# Side-chain preferences of a minibinder against a Peptostreptococcus nucleotidase

The binder covered a surface of the Peptostreptococcus nucleotidase made largely of loops and short helical stretches. Its first helix lay against a glycine-rich loop and nearby charged residues, while its second crossed a hydrophobic patch with a polar rim. The structures and effects reported here came from a computational model and, although plausible, have not been verified by experiment.

Target sequence: MNQIKCVCIDIDGTLTDPYFFIPILNEITGKNLTKDDYTSINWLDTYGPDYSEMYKTFDDEYSYVYKTSTIVEGAKNVIENLKARGIEIHYVTARSKSIHDITAQWIADQGLDPNRVHSLGGNHGKVEAAKELGCDVFIEDDPNNAKNLAEAGYKVILMDTNYNKGVSGNNITRVNGWDQVKDIIIN

Starting sequence of the 67-residue binder: NEADEARARALQARIDSLDGQMGAVNKVMDVLGQDVPDLKAQWKGLNSEYYDTQAELVRLRRKMAAQ

This is the structural model for those sequences.
């Protein structure tokens, strides 16, 4: 493998707890789902189709939820280690462009560089973002993004979750945590 | 049944088309480097139809699974 110079990192479910949304979605829908029930990343599958008006506007109407998201154990330390080795880091998120400032502020609050945040406003565009940024490795949790990136020839590190168990491929390396991410990229 | 399966495939094809159109609109706005009110409105309409079509597909698939 050629030397890794640029790593693209998804935010929701990769830097943050993949099940972070369960409490707020339970409150909104009146359901009592657990992470064992969260077997599709598509909320229409998991919480059902009756809340589509809420899904359509979630980023705008529930933007405060993103301020409270928790960074995953080990992520900051690994990212700083990669940066210390001269690796460029970009945060590439499907979150709405309208909440970019909230996202960038959250990144800054973690001690990470808010100028490296790219808000795509949807999952369509991850492959193009990888191309434009010169991505060598893309770290993801979304099963469809991982498949699309891998099919386009990008190396993907896939965070193991209940909703991506069926995803595999030659360019996809499944990990259980950020300690394994460091080992793949550096060692 | 075959009719339900054909409808599910049509709904999935529409979802894929809407996703592509939303991406294309976002790309134009990124290239222009500015907000374009007509394109933002177009994106919102596509997004609304995307979720409505997804909801229809989920309901159809649940109906099929119950048969």

Each step made one replacement in the binder and was compared with the best design so far.

## The His124 loop and the Pro49 patch

The first step, Gly23Leu, added a side chain in the first helix where glycine had only grazed the target's His124. It was predicted to be neutral and was not kept. Leucine rested against the target's Gly125, a contact that apparently offered little.

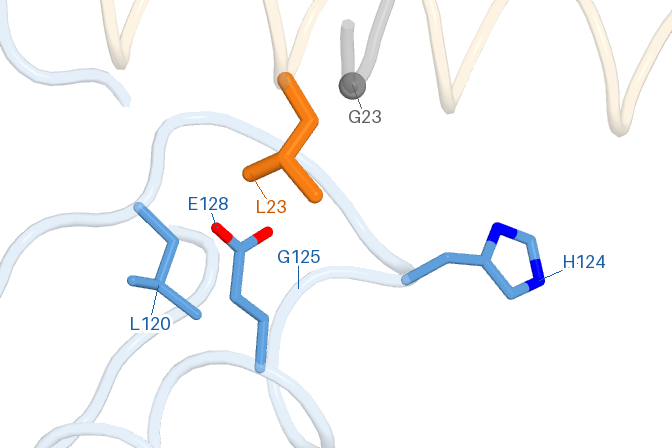
Gly23Leu near the target's Leu120, His124, Gly125 and Glu128, with the old residue in gray, the new one in orange and target residues in blue. The close-ups each come from a single predicted structure, whose polar contacts are dashed; the discussion ignores those that don't recur across predictions.

In the second helix, Ala55Phe enlarged a residue that lay against the target's Pro49. This was predicted to destabilize the complex severely, and alanine stayed. The model could no longer place the binder with confidence, perhaps because the rigid ring was too large for the space between the helix and the target.

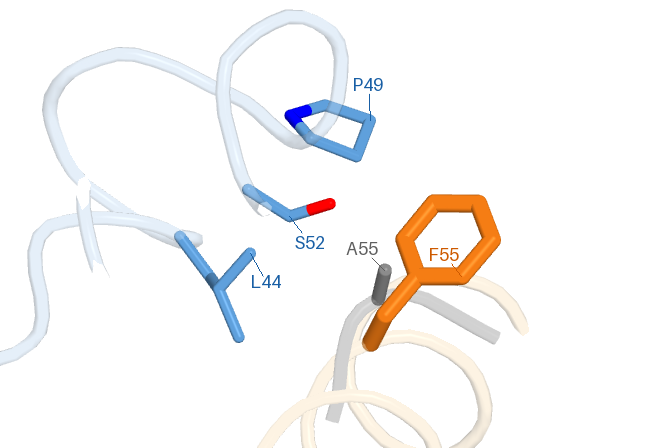
Ala55Phe with the target's Leu44, Pro49 and Ser52.

Ala55Ile put a branched aliphatic side chain in place of the same alanine beside Pro49. The replacement was expected to enhance affinity and was carried forward. Isoleucine touched the target's Leu44 and Ser52 as well as Pro49. Elsewhere, the binder's Asp52 was no longer close to the like charge of the target's Glu53, and its Gln54 lost contact with Leu44. Together, the two variants suggested a hollow that alanine underfilled, isoleucine fitted and phenylalanine overfilled.

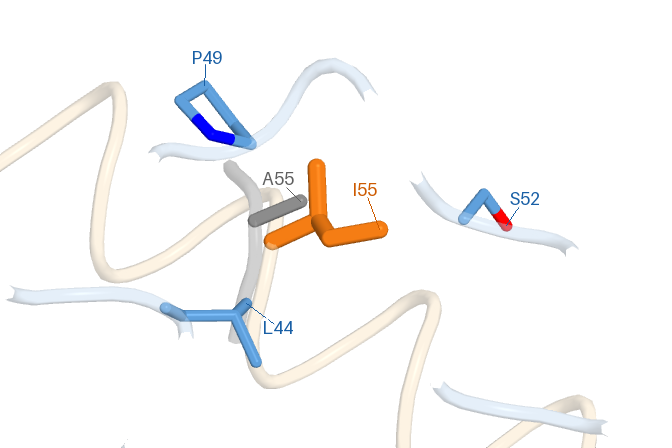
Ala55Ile with the target's Leu44, Pro49 and Ser52.

Back in the first helix, Met22Arg changed a residue that only brushed the target's His124. The result was superior by the score and became the best design so far. Arginine itself made just slight contact with the target's Gly121, Gly122 and Asn123. The binder's Asp19, however, gained packing against Gly122 and Asn123 and a hydrogen bond to the Asn123 backbone. The benefit may therefore have been indirect, arising from a better seating of the helix on this loop.

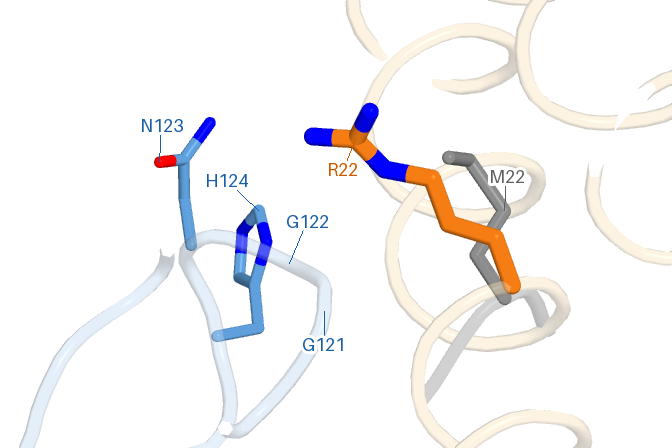
Met22Arg beside the target's loop from Gly121 to His124.

## Ser96, Lys97 and the adjacent loop

Asp30Val, also in the first helix, removed an aspartate that formed a salt bridge with the target's Lys97. It was predicted to boost binding and was retained. Valine packed against Lys97, the binder's loop residue Asp35 took over the salt bridge, and its Asn26 stopped packing on that lysine. A lysine offers a hydrocarbon stem as well as a charged tip, and the new arrangement probably made use of both.

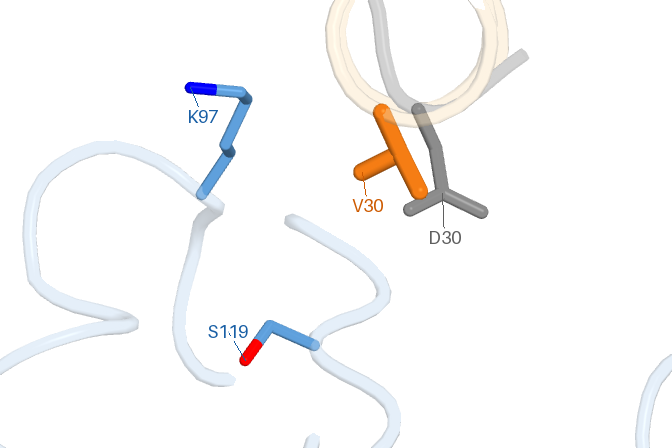
Asp30Val with the target's Lys97 and Ser119.

Trp43Tyr exchanged aromatic rings in the second helix, where tryptophan leaned on the target's Ser96. No change in affinity was expected, and tryptophan remained. Tyrosine kept the Ser96 contact, reached the target's Gly121 and hydrogen-bonded to its backbone. The added bond may merely have offset the smaller ring and the cost of taking a hydroxyl out of water.

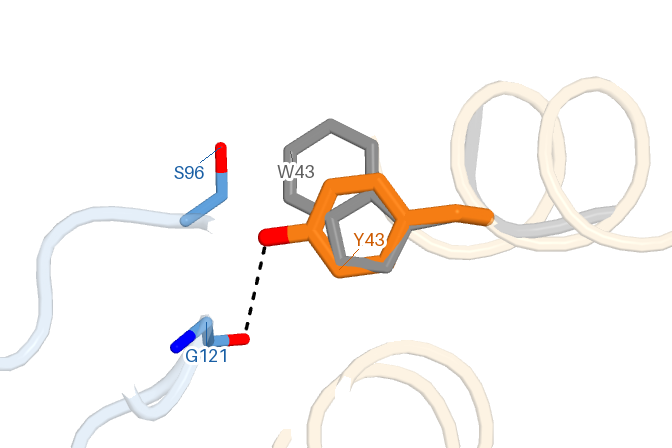
Trp43Tyr with the target's Ser96 and Gly121.

Asp19Leu substituted a nonpolar residue of similar shape for the first-helix aspartate, which lay along the target's Gly122, Asn123 and His124 and hydrogen-bonded to the backbone of the latter two. The replacement was predicted to be deleterious and was discarded. Leucine scarcely reached His124, and the hydrogen bond from the binder's Tyr50 to Asn123 also disappeared. A carboxylate can accept hydrogen bonds from exposed loop amides, and leucine's inability to do so was the likely cause.

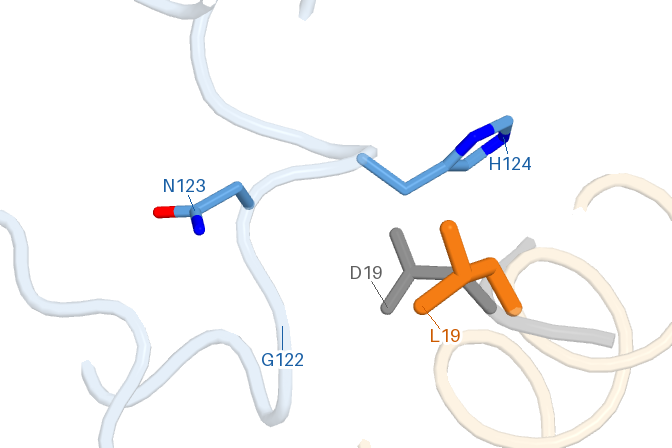
Asp19Leu with the target's Gly122, Asn123 and His124.

## The Leu44 patch and the rim of the interface

Near the end of the second helix, Arg62His shortened a residue that by then only skimmed the target's Leu44, Asp45, Gly48 and Pro49. The variant was comparable by the score and was set aside. Histidine made faint contact with Pro49, and the binder's Arg59 gained a hydrogen bond to that proline's backbone. Arg62 had apparently been contributing little.

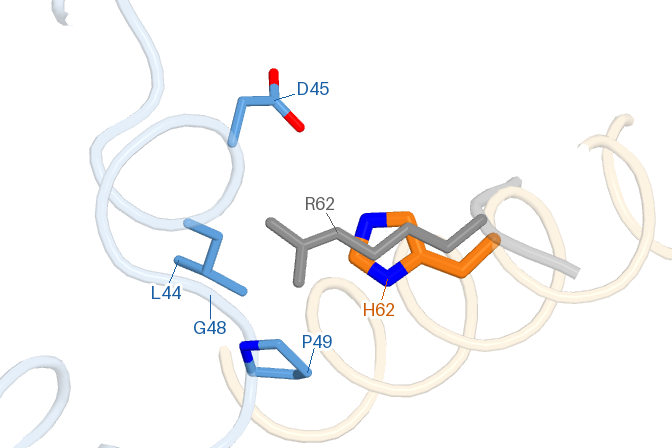
Arg62His with the target's Leu44, Asp45, Gly48 and Pro49.

Arg62Leu made the same loosely engaged position hydrophobic. Predicted binding was essentially unchanged, so arginine stayed. Leucine packed against Pro49, and the Arg59 backbone hydrogen bond appeared again. The similar results for three unlike side chains suggested that this position was too peripheral to matter much.

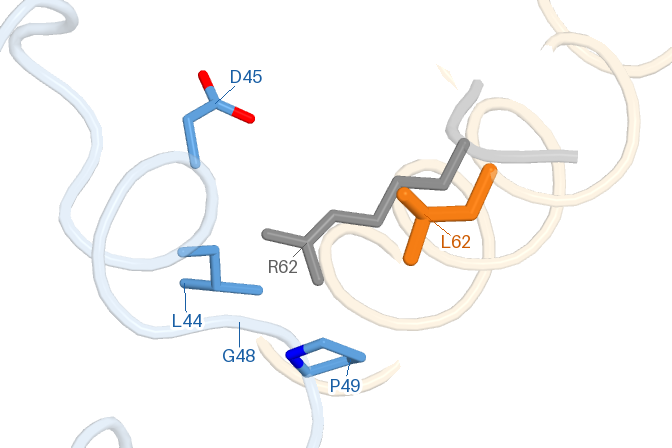
Arg62Leu with the target's Leu44, Asp45, Gly48 and Pro49.

In the loop between the binder's helices, Gln34Met altered a residue in marginal contact with the target's Lys97. Its predicted effect was neutral, and it was not adopted. Methionine made equally little contact, so its greater hydrophobicity presumably went unused.

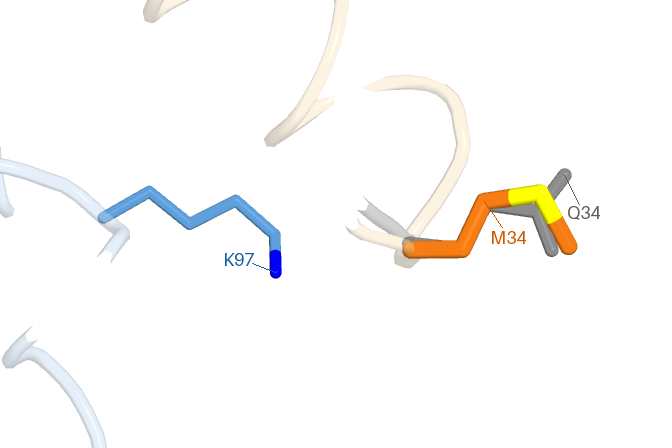
Gln34Met near the target's Lys97.

Tyr51Ile removed a ring from the middle of the second helix, where it lay against the target's Leu44, Tyr55 and Lys56. The complex was predicted to be about as stable as before, and the best design so far stood. Isoleucine held on to Tyr55 and Lys56 but not Leu44. Hydrogen bonds from the binder's Asn47 to the Lys56 backbone and from its Tyr50 to Asn123 were also lost. The contacts did not explain why these losses cost so little.

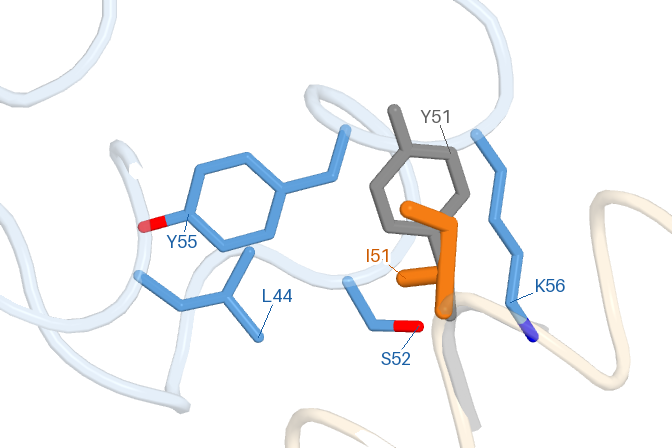
Tyr51Ile with the target's Leu44, Ser52, Tyr55 and Lys56.

Tyr51Phe took only the hydroxyl from the same tyrosine, with its three packing partners. This was expected neither to enhance nor to reduce affinity, and was not kept. Phenylalanine preserved all three contacts, implying that the hydroxyl was dispensable.

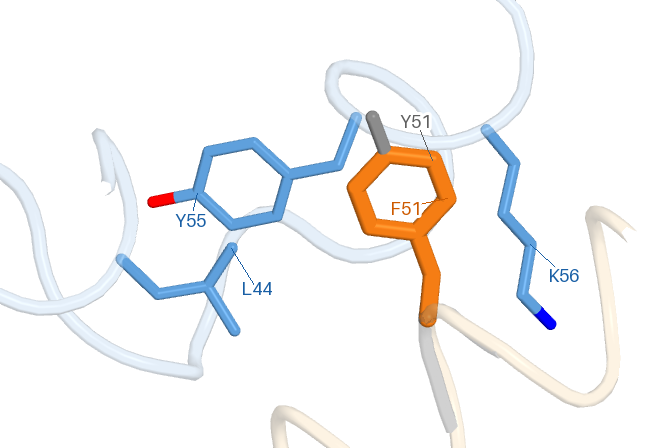
Tyr51Phe with the target's Leu44, Tyr55 and Lys56.

One helical turn further on, Gln54Asp introduced a shorter, charged residue where glutamine hydrogen-bonded to the target's Asn42. The two designs were level by the score, and glutamine remained. Aspartate maintained the bond and added packing against Leu44, so either polar side chain seemed able to serve Asn42.

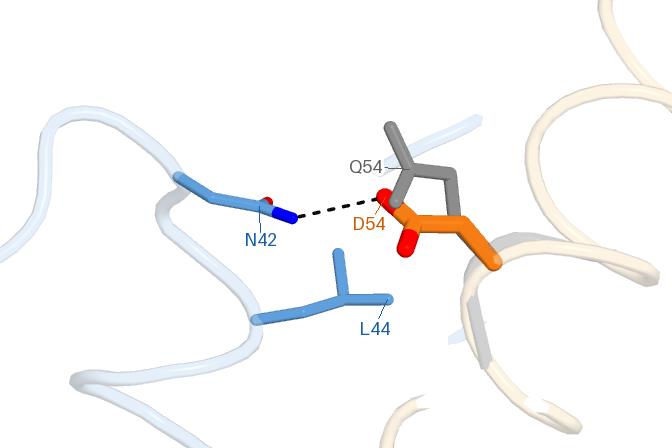
Gln54Asp with the target's Asn42 and Leu44.

## The surfaces around Leu120 and Tyr55

Asn26Gly removed a first-helix side chain that hydrogen-bonded to the backbone of the target's Lys97, Ser119 and Leu120 and packed against Leu120 and Gly121. The replacement was predicted to diminish binding sharply and was rejected. Glycine had no stable contact with the target, and both the Asp35 salt bridge to Lys97 and the Tyr50 hydrogen bond to Asn123 vanished. The asparagine amide, being both donor and acceptor, had probably anchored the helix to two separate segments of the target. Glycine may also have loosened the helix itself.

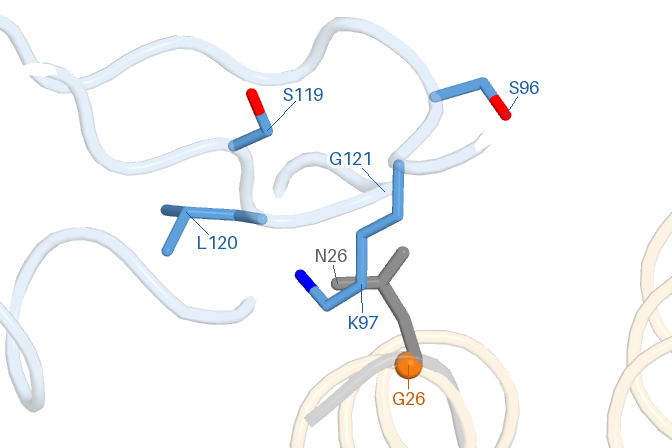
Asn26Gly with the target's Ser96, Lys97, Ser119, Leu120 and Gly121.

Gly33Glu placed a negative charge in the binder's connecting loop, where glycine lay just within reach of the target's Lys97. It was predicted to be neutral and was not carried forward. Glutamate hardly touched the lysine and formed no salt bridge, suggesting that an opposite charge nearby was not enough.

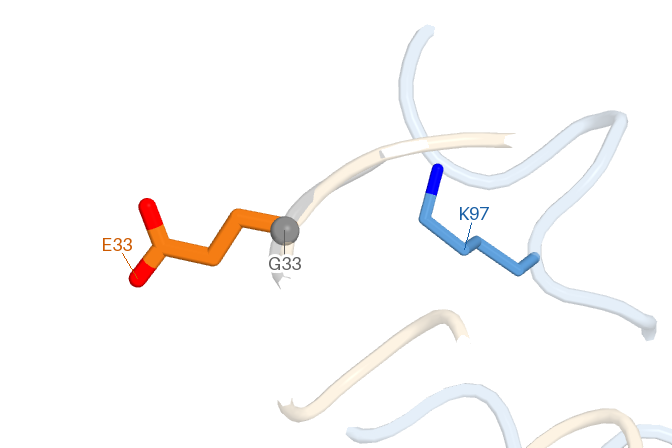
Gly33Glu near the target's Lys97.

Asn26Glu put a longer, acidic side chain in place of the asparagine bonded to the Lys97, Ser119 and Leu120 backbone. Affinity was expected to fall, and asparagine was retained. Glutamate kept a bond to the Lys97 backbone, hydrogen-bonded to the target's Ser96 and packed against both, but no longer engaged Ser119, Leu120 or Gly121. The binder also lost the packing of Asp19 on Asn123 and of Met29 on Lys97, along with the salt bridge from Lys27 to Glu132. Unable to donate hydrogen bonds and one carbon longer, glutamate seemed to replace only part of the anchor, consistent with a smaller penalty than that of glycine.

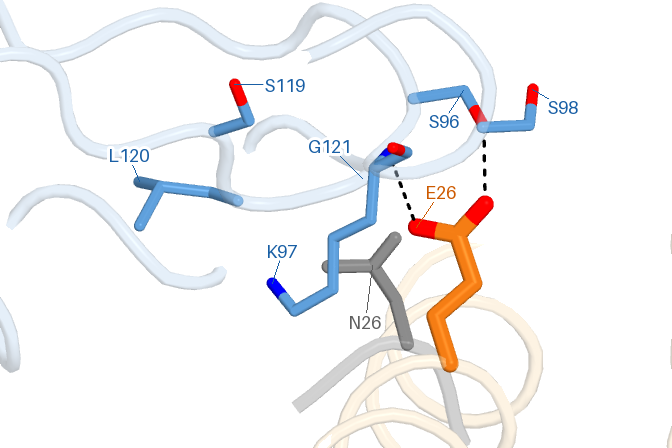
Asn26Glu with the target's Ser96 to Ser98 and Ser119 to Gly121.

Tyr51Val considerably shrank the second-helix residue that rested on the target's Leu44, Tyr55 and Lys56. The model predicted no appreciable change in binding, and tyrosine stayed. Like isoleucine, valine packed only against Tyr55 and Lys56. All the variants here shared those two contacts, which may have been sufficient.

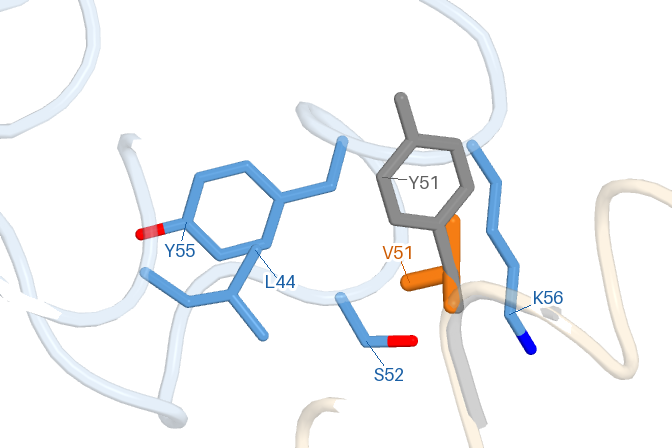
Tyr51Val with the target's Leu44, Ser52, Tyr55 and Lys56.

## The complete interface

The best design overall carried Ala55Ile, Met22Arg and Asp30Val. It was far superior to the starting design by the score, and its interface was modelled with confidence.

Final binder sequence: NEADEARARALQARIDSLDGQRGAVNKVMVVLGQDVPDLKAQWKGLNSEYYDTQIELVRLRRKMAAQ

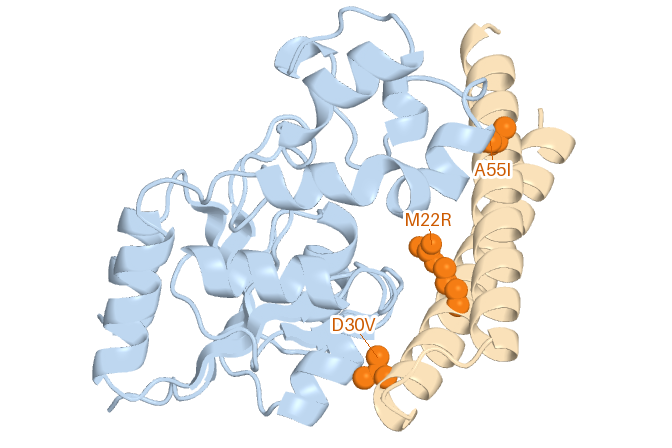
The whole final complex, with the target in pale blue, the binder in pale orange and the side chains that differ from the start as orange spheres.

The predictions favored a binder that met the target's exposed backbone with short polar side chains: Asn26 for Lys97, Ser119 and Leu120, and Asp19 for Asn123 and His124. They also favored arginine at binder position 22, possibly for its effect on Asp19. Medium-sized aliphatic residues suited two sites, with Ile55 among the target's Leu44, Pro49 and Ser52, and Val30 against Lys97 while Asp35 paired with its charge. Further salt bridges, not tested by replacement, joined the binder's Lys27 to Glu128 and Glu132, Lys44 to Asp60, Asp52 to Lys56 and Arg59 to Asp50.

Binder position 51 accepted every aromatic or branched hydrophobic residue tried, position 43 either tryptophan or tyrosine, and position 54 either glutamine or aspartate. The replacements at positions 23, 33, 34 and 62 made little predicted difference. The choices to avoid, according to the model, were a bulky ring at position 55, leucine at position 19, and glutamate or especially glycine at position 26.